Mutating an antibody Fv against the UBX domain of yeast UBX domain-containing protein 7

A proline, set in a loop between an isoleucine and an arginine, is the landmark of this site. The target is the UBX domain of UBX domain-containing protein 7 from Saccharomyces cerevisiae, and the binder is an antibody Fv. All structures and binding effects here are computed, not measured, and may be mistaken.

Target sequence: LHSSKCVLQIRMTDGKTLKHEFNSSETLNDVRKWVDVNRTDGDCPYSFHRGIPRVTFKDSDELKTLETLELTPRSALLL

Starting design: VH: EVQLVQSGAEVKKPGSSVKVSCKASGGSLYYYTFSWVRQAPGQGLEWMGAIDSVFGEINYAQKFQGRVTITADESTSTAYMELSSLRSEDTAVYYCARAQIVDEDKEYWGQGTLVTVSS VL: NFMLTQPHSVSESPGKTVTISCTRSSGSFGIFNVQWYQQRPGSAPTTVIYENKKRPSGVPDRFSGSIDSSSNSASLTISGLKTEDEADYYCQSNDLRNDALVFGGGTKLTVL

In silico complex, binder last:
């Protein structure tokens, strides 16, 4: 199987945007770990949101891969 | 409560353009999407495109790519949809809808704008 | 690309229960949730179900939504049917490949 990349833009609650390239095989939880290390908007709990189409990701989504969540090859998320 | 008020009905000739406006009262475009959906007489709902207020992304349905332009006013209260090269099959009611992205799942629809394309 | 297929019409008597199906032609509904809209004649659509099964404020609990992964279908169920429920109903889901929304063809519900 060919591995593909997943570029995520992540708008934090302070209005600033993180951008990072993940492997498509990484999980949403892997994204959360990266965001927690790199965020500049504090440490309050958050959910991932997508605007178009509108999706709010749930705890049951955390162990799914970025490919399974249909976020590849690129997506924009909000905290 | 947010209300969406659309511009009035229009009668257009084939080959011309129409621009429909959708003004939101009591809100801003931050963390919202505006979608445009049309409905030809006796037909179902057809999504045309959307704009988000967070990233400024604009997405168009493939069918309308090249003929539709969706914009939002620099004030965050009015969205626009312009459809060019009008044909008789573009006769429809055009709706705008606004959805909150984060923390609330509320969706508001405008009253619809009838656009009639006839010679 | 996928299509959402709904029956053209359904009918049932007041007080009974009706189910309107919405079948996705390819791919799964997954996490990209199903919405259901009600449209009365001459009116804009209104949301009766979002995120597969949630009801907006003001929508009675006799409206319910569900997903059946094995048949790749979504259903809107209306129990305790009232004459005011007579309307067109549309399912809607997401086409992530094209960053687009897809509507089903609509179902006319008649309450006899």
């Amino acid at each position: 199987l060919h591995s593909s990349k997943c570029v995520l833009q992540i708008r934090m609650t302070d209005g600033k945007t993180l951008k990072h390239e993940f492997n498509s095989s990484e999980t949403l939880n892997d994204v959360r770990k990266w965001v927690d290390v790199n965020r500049t908007d504090g440490d309050c709990p958050y959910s991932f949101h997508r605007g178009i189409p509108r999706v709010t990701f749930k705890d049951s989504d955390e162990l799914k891969t970025l490919e399974t969540l249909e976020l590849t090859p690129r997506s924009a998320l909000l905290l | 409560e947010v209300q969406l008020v659309q511009s009035g009905a229009e009668v257009k000739k084939p080959g011309s353009s129409v621009k429909v406006s959708c003004k939101a009262s009591g809100g801003s475009l931050y963390y919202y999407t505006f979608s445009w959906v049309r409905q030809a007489p006796g037909q179902g709902l057809e999504w045309m495109g959307a704009i988000d207020s967070v990233f400024g992304e604009i997405n168009y349905a493939q069918k309308f790519q090249g003929r539709v332009t969706i914009t939002a006013d620099e004030s965050t209260s009015t969205a626009y949809m312009e459809l060019s090269s009008l044909r008789s099959e573009d006769t429809a009611v055009y709706y705008c809808a606004r959805a909150q992205i984060v923390d609330e799942d509320k969706e508001y629809w405008g009253q619809g704008t009838l656009v009639t394309v006839s010679s | 690309n996928f299509m959402l297929t709904q029956p053209h019409s359904v009918s049932e008597s007041p007080g009974k229960t009706v189910t309107i199906s919405c079948t996705r032609s390819s791919g799964s509904f997954g996490i990209f949730n199903v919405q259901w809209y009600q449209q009365r004649p001459g009116s804009a659509p209104t949301t009766v179900i979002y995120e597969n099964k949630k009801r907006p404020s003001g929508v009675p609990d006799r409206f319910s939504g569900s997903i059946d992964s094995s048949s790749n279908s979504a259903s809107l169920t209306i129990s305790g049917l009232k004459t005011e429920d007579e309307a067109d109903y549309y399912c809607q889901s997401n086409d992530l490949r094209n960053d687009a929304l897809v509507f089903g063809g609509g179902t006319k519900l008649t309450v006899l």

Numbering runs sequentially along each chain, and binder residues are marked heavy or light. At the start, heavy Thr33 and Asp52 rest against target Ile52, while light Asn94 and Leu96 meet target Pro53. Heavy Val54 and Phe55 lie on the strands around target Arg11, and light Asp99 and Glu51 form salt bridges with target Arg50 and Lys58, respectively. Each round mutates the current lead, the best design so far, and is compared with it.

1. Q: Can heavy Thr33Asp + heavy Asp105Tyr + light Leu96Gln be regarded as beneficial for engaging the target? A: No, the set is predicted to be detrimental and is dropped. Heavy Thr33 lies against target Gly51 and Ile52, light Leu96 against target Arg50, Pro53 and Glu70, and heavy Asp105 only grazes target Arg54. The variant cannot be placed reliably, so its contacts are unknown. More polar side chains may suit the nonpolar part of this loop poorly.

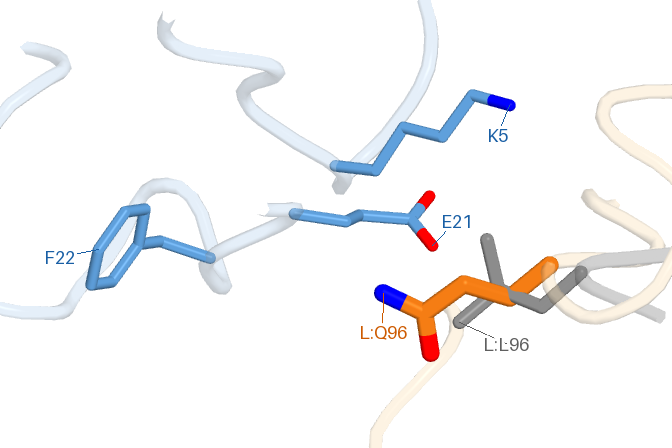
Light Leu96Gln, with the old binder laid onto the new pose, shows the old side chain in gray, the new in orange, and target Lys5, Glu21 and Phe22 in blue. Dashes in these pictures mark polar contacts in a single prediction; only those that persist from model to model count as bonds in the text.

2. Q: Is heavy Thr33Lys + heavy Val102Ile + heavy Asp103His worth pursuing for binding? A: No, it is predicted to bind worse, and the starting design stays. Beforehand, heavy Val102 contacts target His49, which heavy Asp103 just brushes. No dependable pose emerges afterward. A long, charged lysine at heavy 33 may fit badly beside target Gly51 and Ile52, but its effect is not isolated.

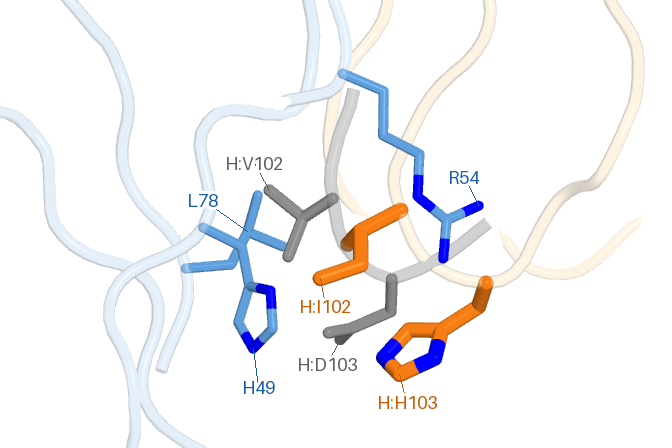
Heavy Val102Ile + heavy Asp103His appear with target His49, Arg54 and Leu78, the old binder overlaid on the new pose.

3. Q: How does heavy Glu57Leu + heavy Ala99Gly + heavy Val102Arg compare with the current lead? A: It is predicted to outperform it by far, and becomes the current lead. Heavy Arg102 keeps valine's contact with target His49 and adds a hydrogen bond to the backbone of target Leu79, which valine's short hydrocarbon side chain cannot offer. Heavy Leu57 and Gly99, like their predecessors, hardly reach the target. Elsewhere, heavy Thr33 now hydrogen-bonds to the backbone of target Gly51, and heavy Glu107 forms a salt bridge with target Arg54. The arginine may anchor its loop while the glycine lets it settle, though neither is tested alone.

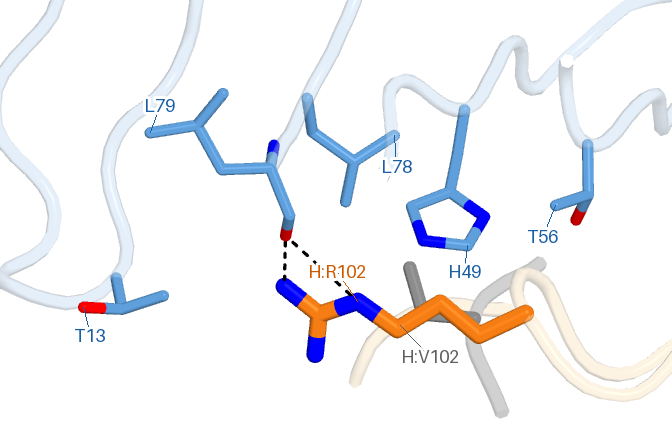
Heavy Val102Arg is shown with target His49, Leu78 and Leu79.

4. Q: Does heavy Phe55Glu + light Arg97Ser lose affinity for the target? A: Yes, the predicted loss is large, and the pair is dropped. Heavy Phe55 spreads over target Gln9, Arg11, Ala76 and Leu77, whereas glutamate reaches only Gln9, albeit with a hydrogen bond. Light Arg97 hydrogen-bonds to target Glu70 and Thr72, while serine holds no lasting contact. The pose also shifts, plausibly because both chains lose a foothold.

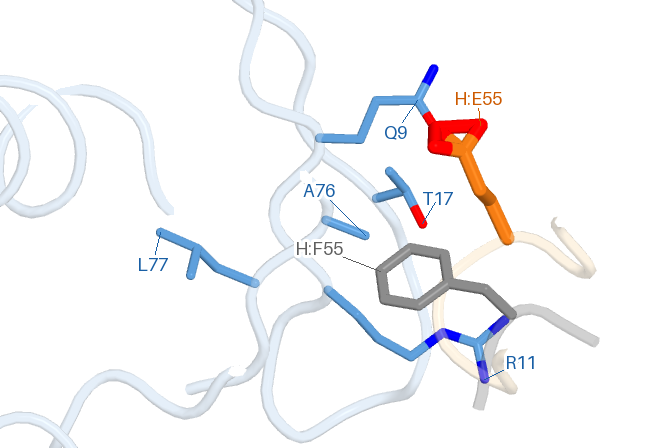
Heavy Phe55Glu is shown with target Gln9, Arg11, Ala76 and Leu77.

5. Q: Will heavy Arg102Tyr + light Ile31Glu let the binder engage the target more strongly? A: No, less strongly by prediction, so neither is kept. Heavy Tyr102 retains the contact with target His49 and the bond to the Leu79 backbone, and adds packing against Leu78 and Leu79. Light Glu31 only skims target Lys64, on which isoleucine rests, and heavy Ile101 leaves target Leu78. These mixed changes do not reveal which mutation costs more.

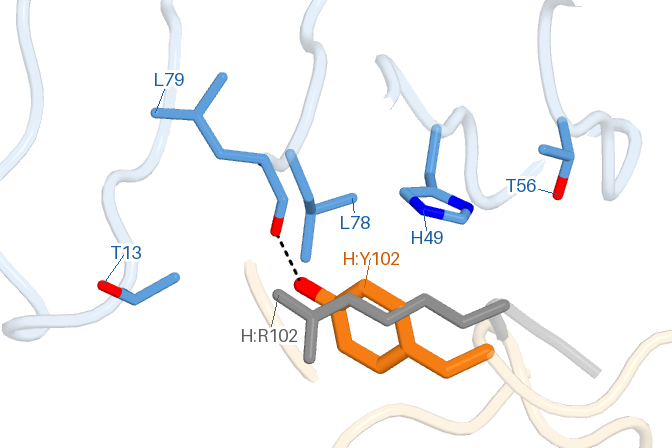
Heavy Arg102Tyr is shown with target His49, Leu78 and Leu79.

6. Q: Can heavy Gln100Asp + light Ile31Asp + light Phe32Asn be regarded as beneficial? A: No, the set is computed to be inconsequential and is left behind. Heavy 100 bonds to target Arg54 through its own backbone, before and after. Light Asp31 gains a salt bridge to target Lys64 and a hydrogen bond to target Ser60, but repulsion from nearby target Asp61 may offset them. Light 32 trades contact with target Glu70 for Lys58.

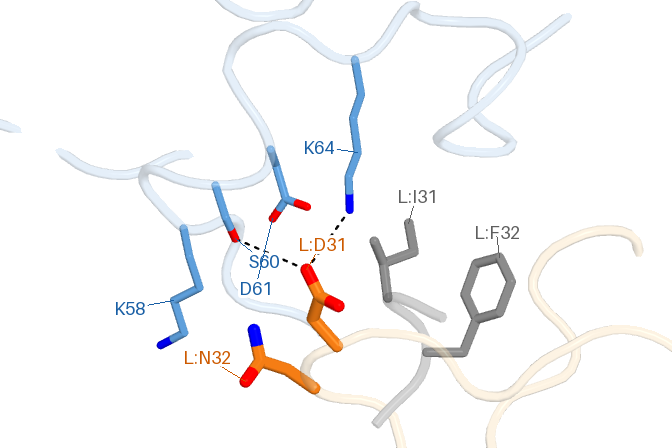
Light Ile31Asp + light Phe32Asn appear with target Lys58, Ser60, Asp61 and Lys64, the old binder overlaid on the new pose.

7. Q: Is heavy Glu104Leu + light Lys53Asp worth pursuing? A: Yes, it is predicted to bind better and becomes the current lead. Heavy 104 gives up a hydrogen bond to target Thr56 and instead lies against target Arg54, whose long side chain offers leucine some nonpolar surface. Light 53 has no stable contact in either form, yet nearby light Glu51 regains its salt bridge to target Lys58. The packing, the more negative surroundings, or both could be responsible.

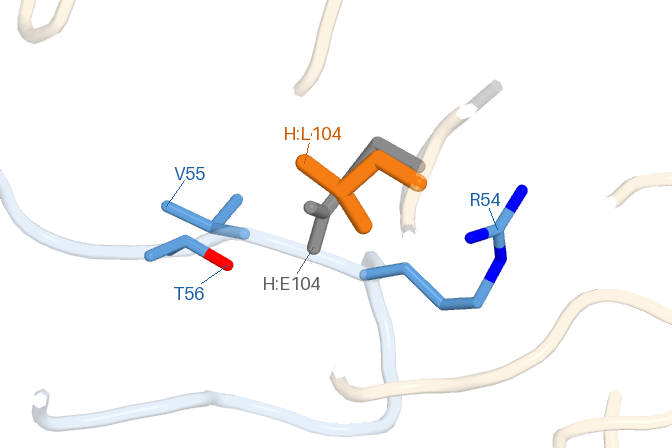
Heavy Glu104Leu is shown with target Arg54, Val55 and Thr56.

8. Q: How does heavy Thr33Ile + heavy Ala50Arg + heavy Arg102Trp + light Gly30Gln compare with the current lead? A: It is predicted to underperform by a wide margin and is discarded. No trustworthy pose is found, so only the old contacts offer clues. Isoleucine lacks the hydroxyl that heavy Thr33 offers the target Gly51 backbone, and arginine may crowd target Ile52 where heavy Ala50 fits. Tryptophan at heavy 102 could disturb the bond to target Leu79, while light Gly30 is marginal to begin with.

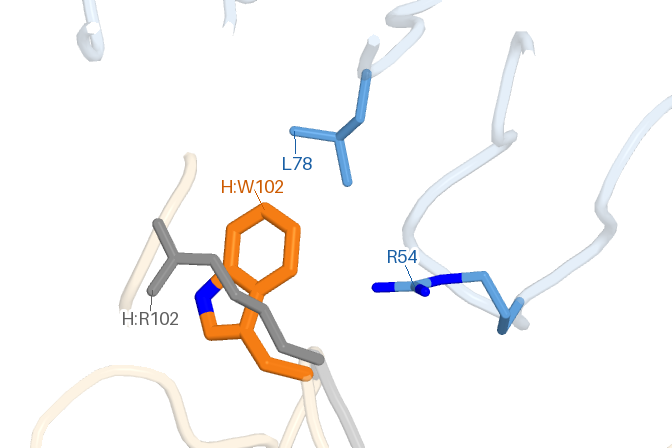
Heavy Arg102Trp appears with target Arg54 and Leu78, the old binder overlaid on the new pose.

9. Q: Does heavy Tyr31Asp + heavy Val54Gln + light Asp99Tyr + light Leu101Ile lose affinity? A: No, predicted affinity is roughly preserved, and the current lead stands. Heavy 31 loses target Leu78, while heavy Gln54 keeps its backbone bond to target Arg11. Light 99 exchanges its salt bridge with target Arg50 for packing on Arg50 and Ile52 and a hydrogen bond to the target Arg74 backbone. Light 101 stays on target Pro53. Gains and losses seem to cancel.

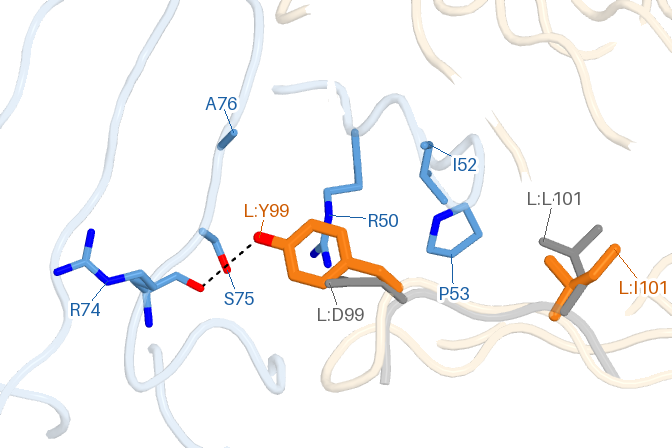
Light Asp99Tyr + light Leu101Ile are shown with target Arg50, Ile52, Pro53 and Arg74.

10. Q: Will heavy Asp52Glu + light Asn33Ala let the binder engage more strongly? A: No, it is expected to bind about as strongly, and the pair is not adopted in this round. The longer heavy Glu52 reaches target Gly51 as well as Ile52, and light Ala33 loses only a faint touch on target Val55. A conservative swap and a peripheral trim apparently change little.

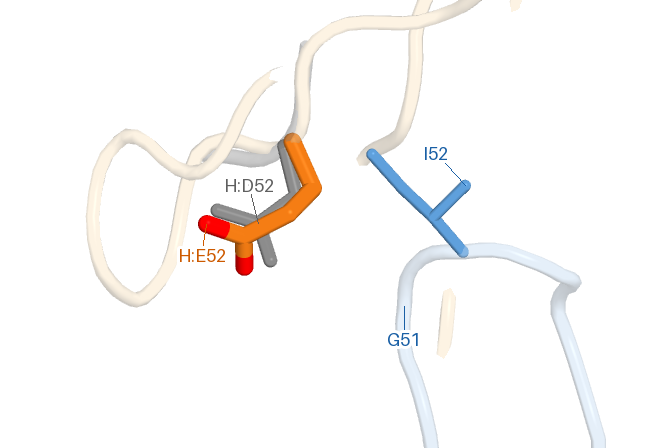
Heavy Asp52Glu is shown with target Gly51 and Ile52.

11. Q: Can heavy Arg102Thr + heavy Leu104Pro + light Ile31Asp be regarded as beneficial? A: No, the set is modelled as detrimental and is dropped. Heavy Thr102 still meets target His49 but loses Leu78 and the Leu79 backbone, probably for lack of reach. Heavy Pro104 stays against target Arg54, although heavy Gln100 loses its bond there. Light 31 leaves the nonpolar target Phe57 and Leu69 for a hydrogen bond to Ser60, close to the like charge of Asp61. Any of these could contribute.

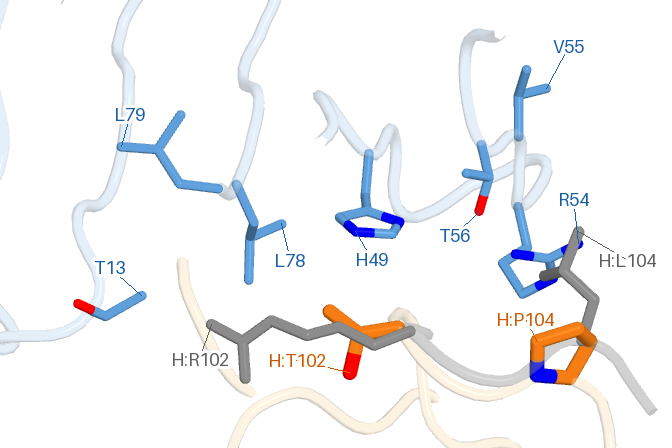
Heavy Arg102Thr + heavy Leu104Pro are shown with target His49, Arg54, Leu78 and Leu79.

12. Q: Is light Asn98Leu + light Leu101Val worth pursuing? A: Not for binding, which is predicted to be about unchanged, so the current lead stays. Light 98 makes no persistent contact in either form. The shorter light Val101 draws back from target Pro53, suggesting that close packing from this position is dispensable.

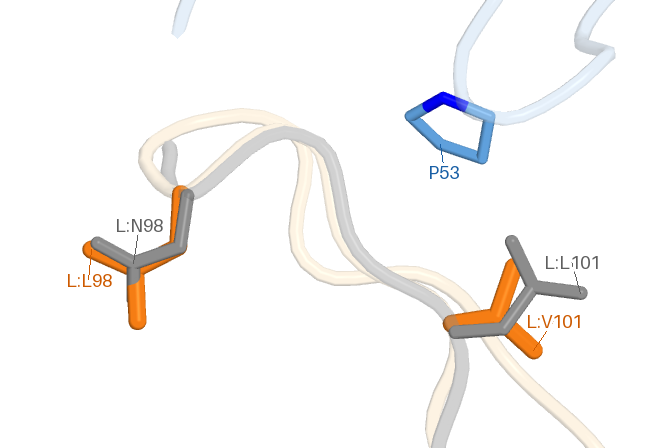
Light Asn98Leu + light Leu101Val are shown with target Pro53.

13. Q: How does heavy Phe34Asp + heavy Asp52Glu + heavy Gln100Asp + light Asn33Ala compare with the current lead? A: It is predicted to outperform it slightly, and all four mutations are carried forward. Heavy Glu52 still rests on target Ile52, and heavy Asp100 keeps its backbone bond to target Arg54. Heavy 34 has no steady hold on the target before or after, and light 33 gives up its brush with target Val55. The contacts do not explain this small gain.

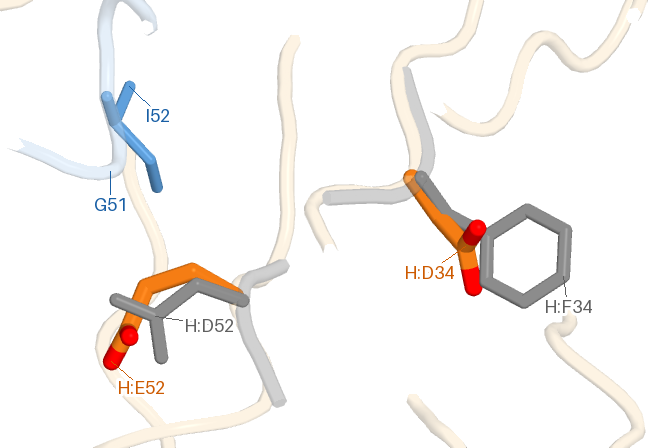
Heavy Asp52Glu + heavy Phe34Asp are shown with target Gly51 and Ile52.

14. Q: Does heavy Arg102Thr + heavy Glu107Met + light Gly30Asp + light Asn94His lose affinity? A: Yes, predicted affinity falls sharply, and the set is discarded. The variant's placement is too uncertain to read. Methionine cannot replace the salt bridge from heavy Glu107 to target Arg54, and heavy Thr102 probably misses target Leu79 again. Histidine may also crowd target Pro53 where light Asn94 sits, whereas light Gly30 has no regular contact to lose.

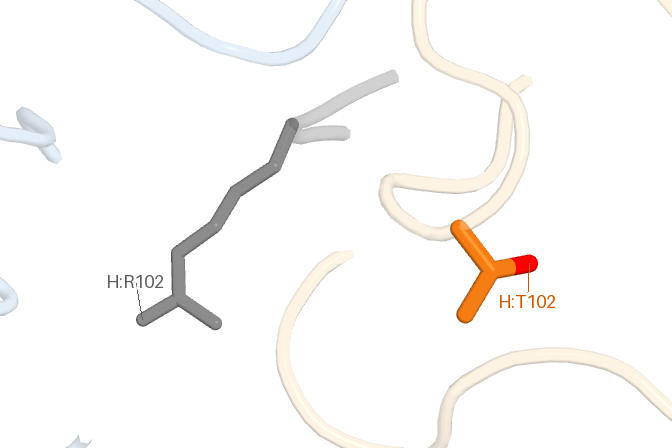
Heavy Arg102Thr appears with the old binder overlaid on the new pose and no target residue near enough to draw.

15. Q: Will heavy Leu104Pro + heavy Asp105Glu + light Asp99Ala + light Leu101Glu strengthen engagement? A: No, computed binding is about as strong, and none is kept. Heavy Pro104 and light Glu101 loosen the contacts with target Arg54 and Pro53, respectively, and heavy 105 remains unengaged. Light 99 trades its salt bridge with target Arg50 for contact with Ile52. New packing of light Asn94 and Leu96 on target Val55 may compensate.

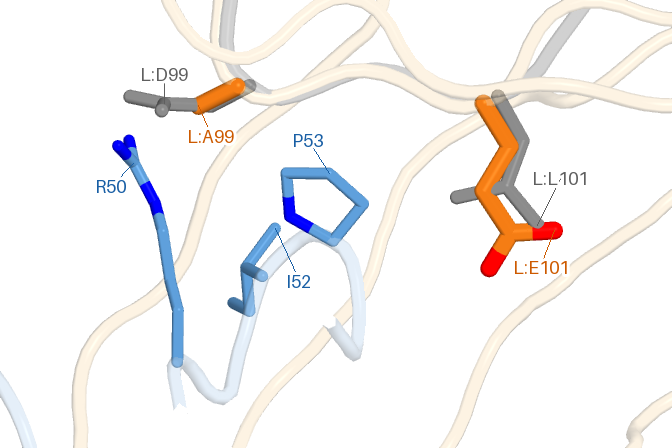
Light Asp99Ala + light Leu101Glu are shown with target Arg50, Ile52 and Pro53.

16. Q: Can heavy Thr33Gln + heavy Glu107Asp be regarded as beneficial? A: No, the pair is predicted to be inconsequential, and the current lead holds. Heavy Gln33 preserves threonine's hydrogen bond to the target Gly51 backbone, and heavy Asp107 preserves the salt bridge to target Arg54. Here a change of length seems tolerable with the chemistry retained.

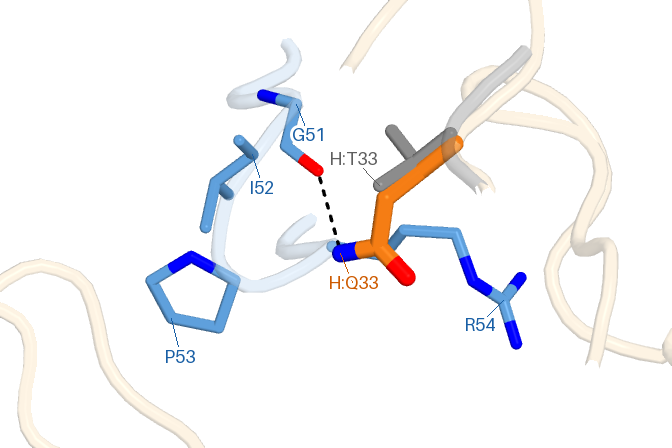
Heavy Thr33Gln is shown with target Gly51, Ile52, Pro53 and Arg54.

17. Q: Is heavy Thr33His + heavy Ile51Phe + light Asn94Phe + light Leu101Val worth pursuing? A: No, it is expected to bind worse and is dropped. Heavy His33 keeps the bond to target Gly51, and heavy 51 still only grazes target Ile52. Light Phe94 stays on target Pro53, while light Val101 loses it. Heavy Ala50 also leaves target Ile52, and light Leu96 loses its backbone bond to target Arg50. The new rings may be too bulky around this loop.

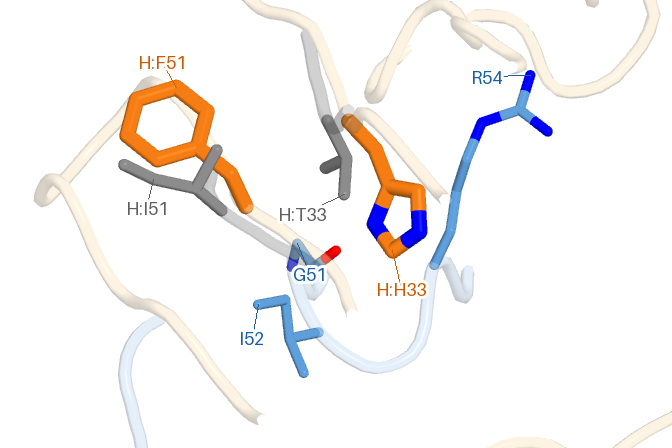
Heavy Thr33His + heavy Ile51Phe are shown with target Gly51, Ile52 and Arg54.

The best design overall comes from round 13. It carries heavy Phe34Asp + Asp52Glu + Glu57Leu + Ala99Gly + Gln100Asp + Val102Arg + Glu104Leu and light Asn33Ala + Lys53Asp. It is predicted to bind far better than the start, with a confidently modelled interface.

Final design: VH: EVQLVQSGAEVKKPGSSVKVSCKASGGSLYYYTDSWVRQAPGQGLEWMGAIESVFGLINYAQKFQGRVTITADESTSTAYMELSSLRSEDTAVYYCARGDIRDLDKEYWGQGTLVTVSS VL: NFMLTQPHSVSESPGKTVTISCTRSSGSFGIFAVQWYQQRPGSAPTTVIYENDKRPSGVPDRFSGSIDSSSNSASLTISGLKTEDEADYYCQSNDLRNDALVFGGGTKLTVL

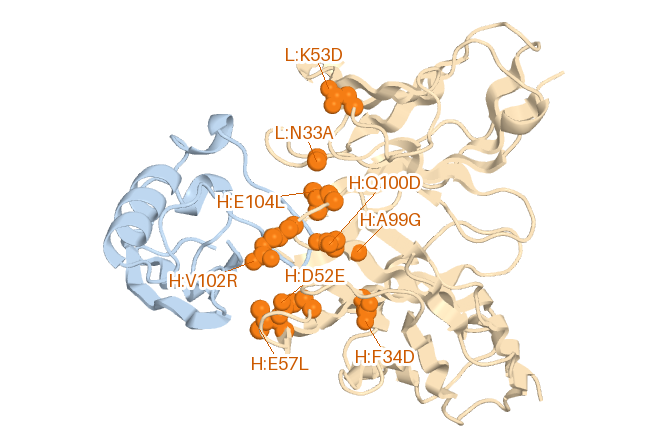
The whole final complex shows the target in pale blue, the binder in pale orange, and side chains that differ from the start as orange spheres.

What does this target want from a binder? The predictions favor a close fit around its loop from His49 to Arg54, although mutations always come in groups and each preference is an inference. At heavy 33 they favor a neutral hydrogen-bond donor, threonine or glutamine, for the target Gly51 backbone. For target Arg54 they favor an acid at heavy 107 and the backbone of heavy 100, with leucine at heavy 104 a possible help. Compact heavy Ala50 and light Asn94, together with nonpolar light Leu96, suit target Ile52 and Pro53.

Around that core, the predictions favor arginine at heavy 102 to reach the target Leu79 backbone, an aromatic ring at heavy 55 over the strands, and light Arg97 beside target Glu70. Light 99 and 101 are more permissive. The sets that fare worse suggest avoiding charge at heavy 33, added bulk at heavy 50 or light 94, an acid at heavy 55, and replacement of heavy Arg102.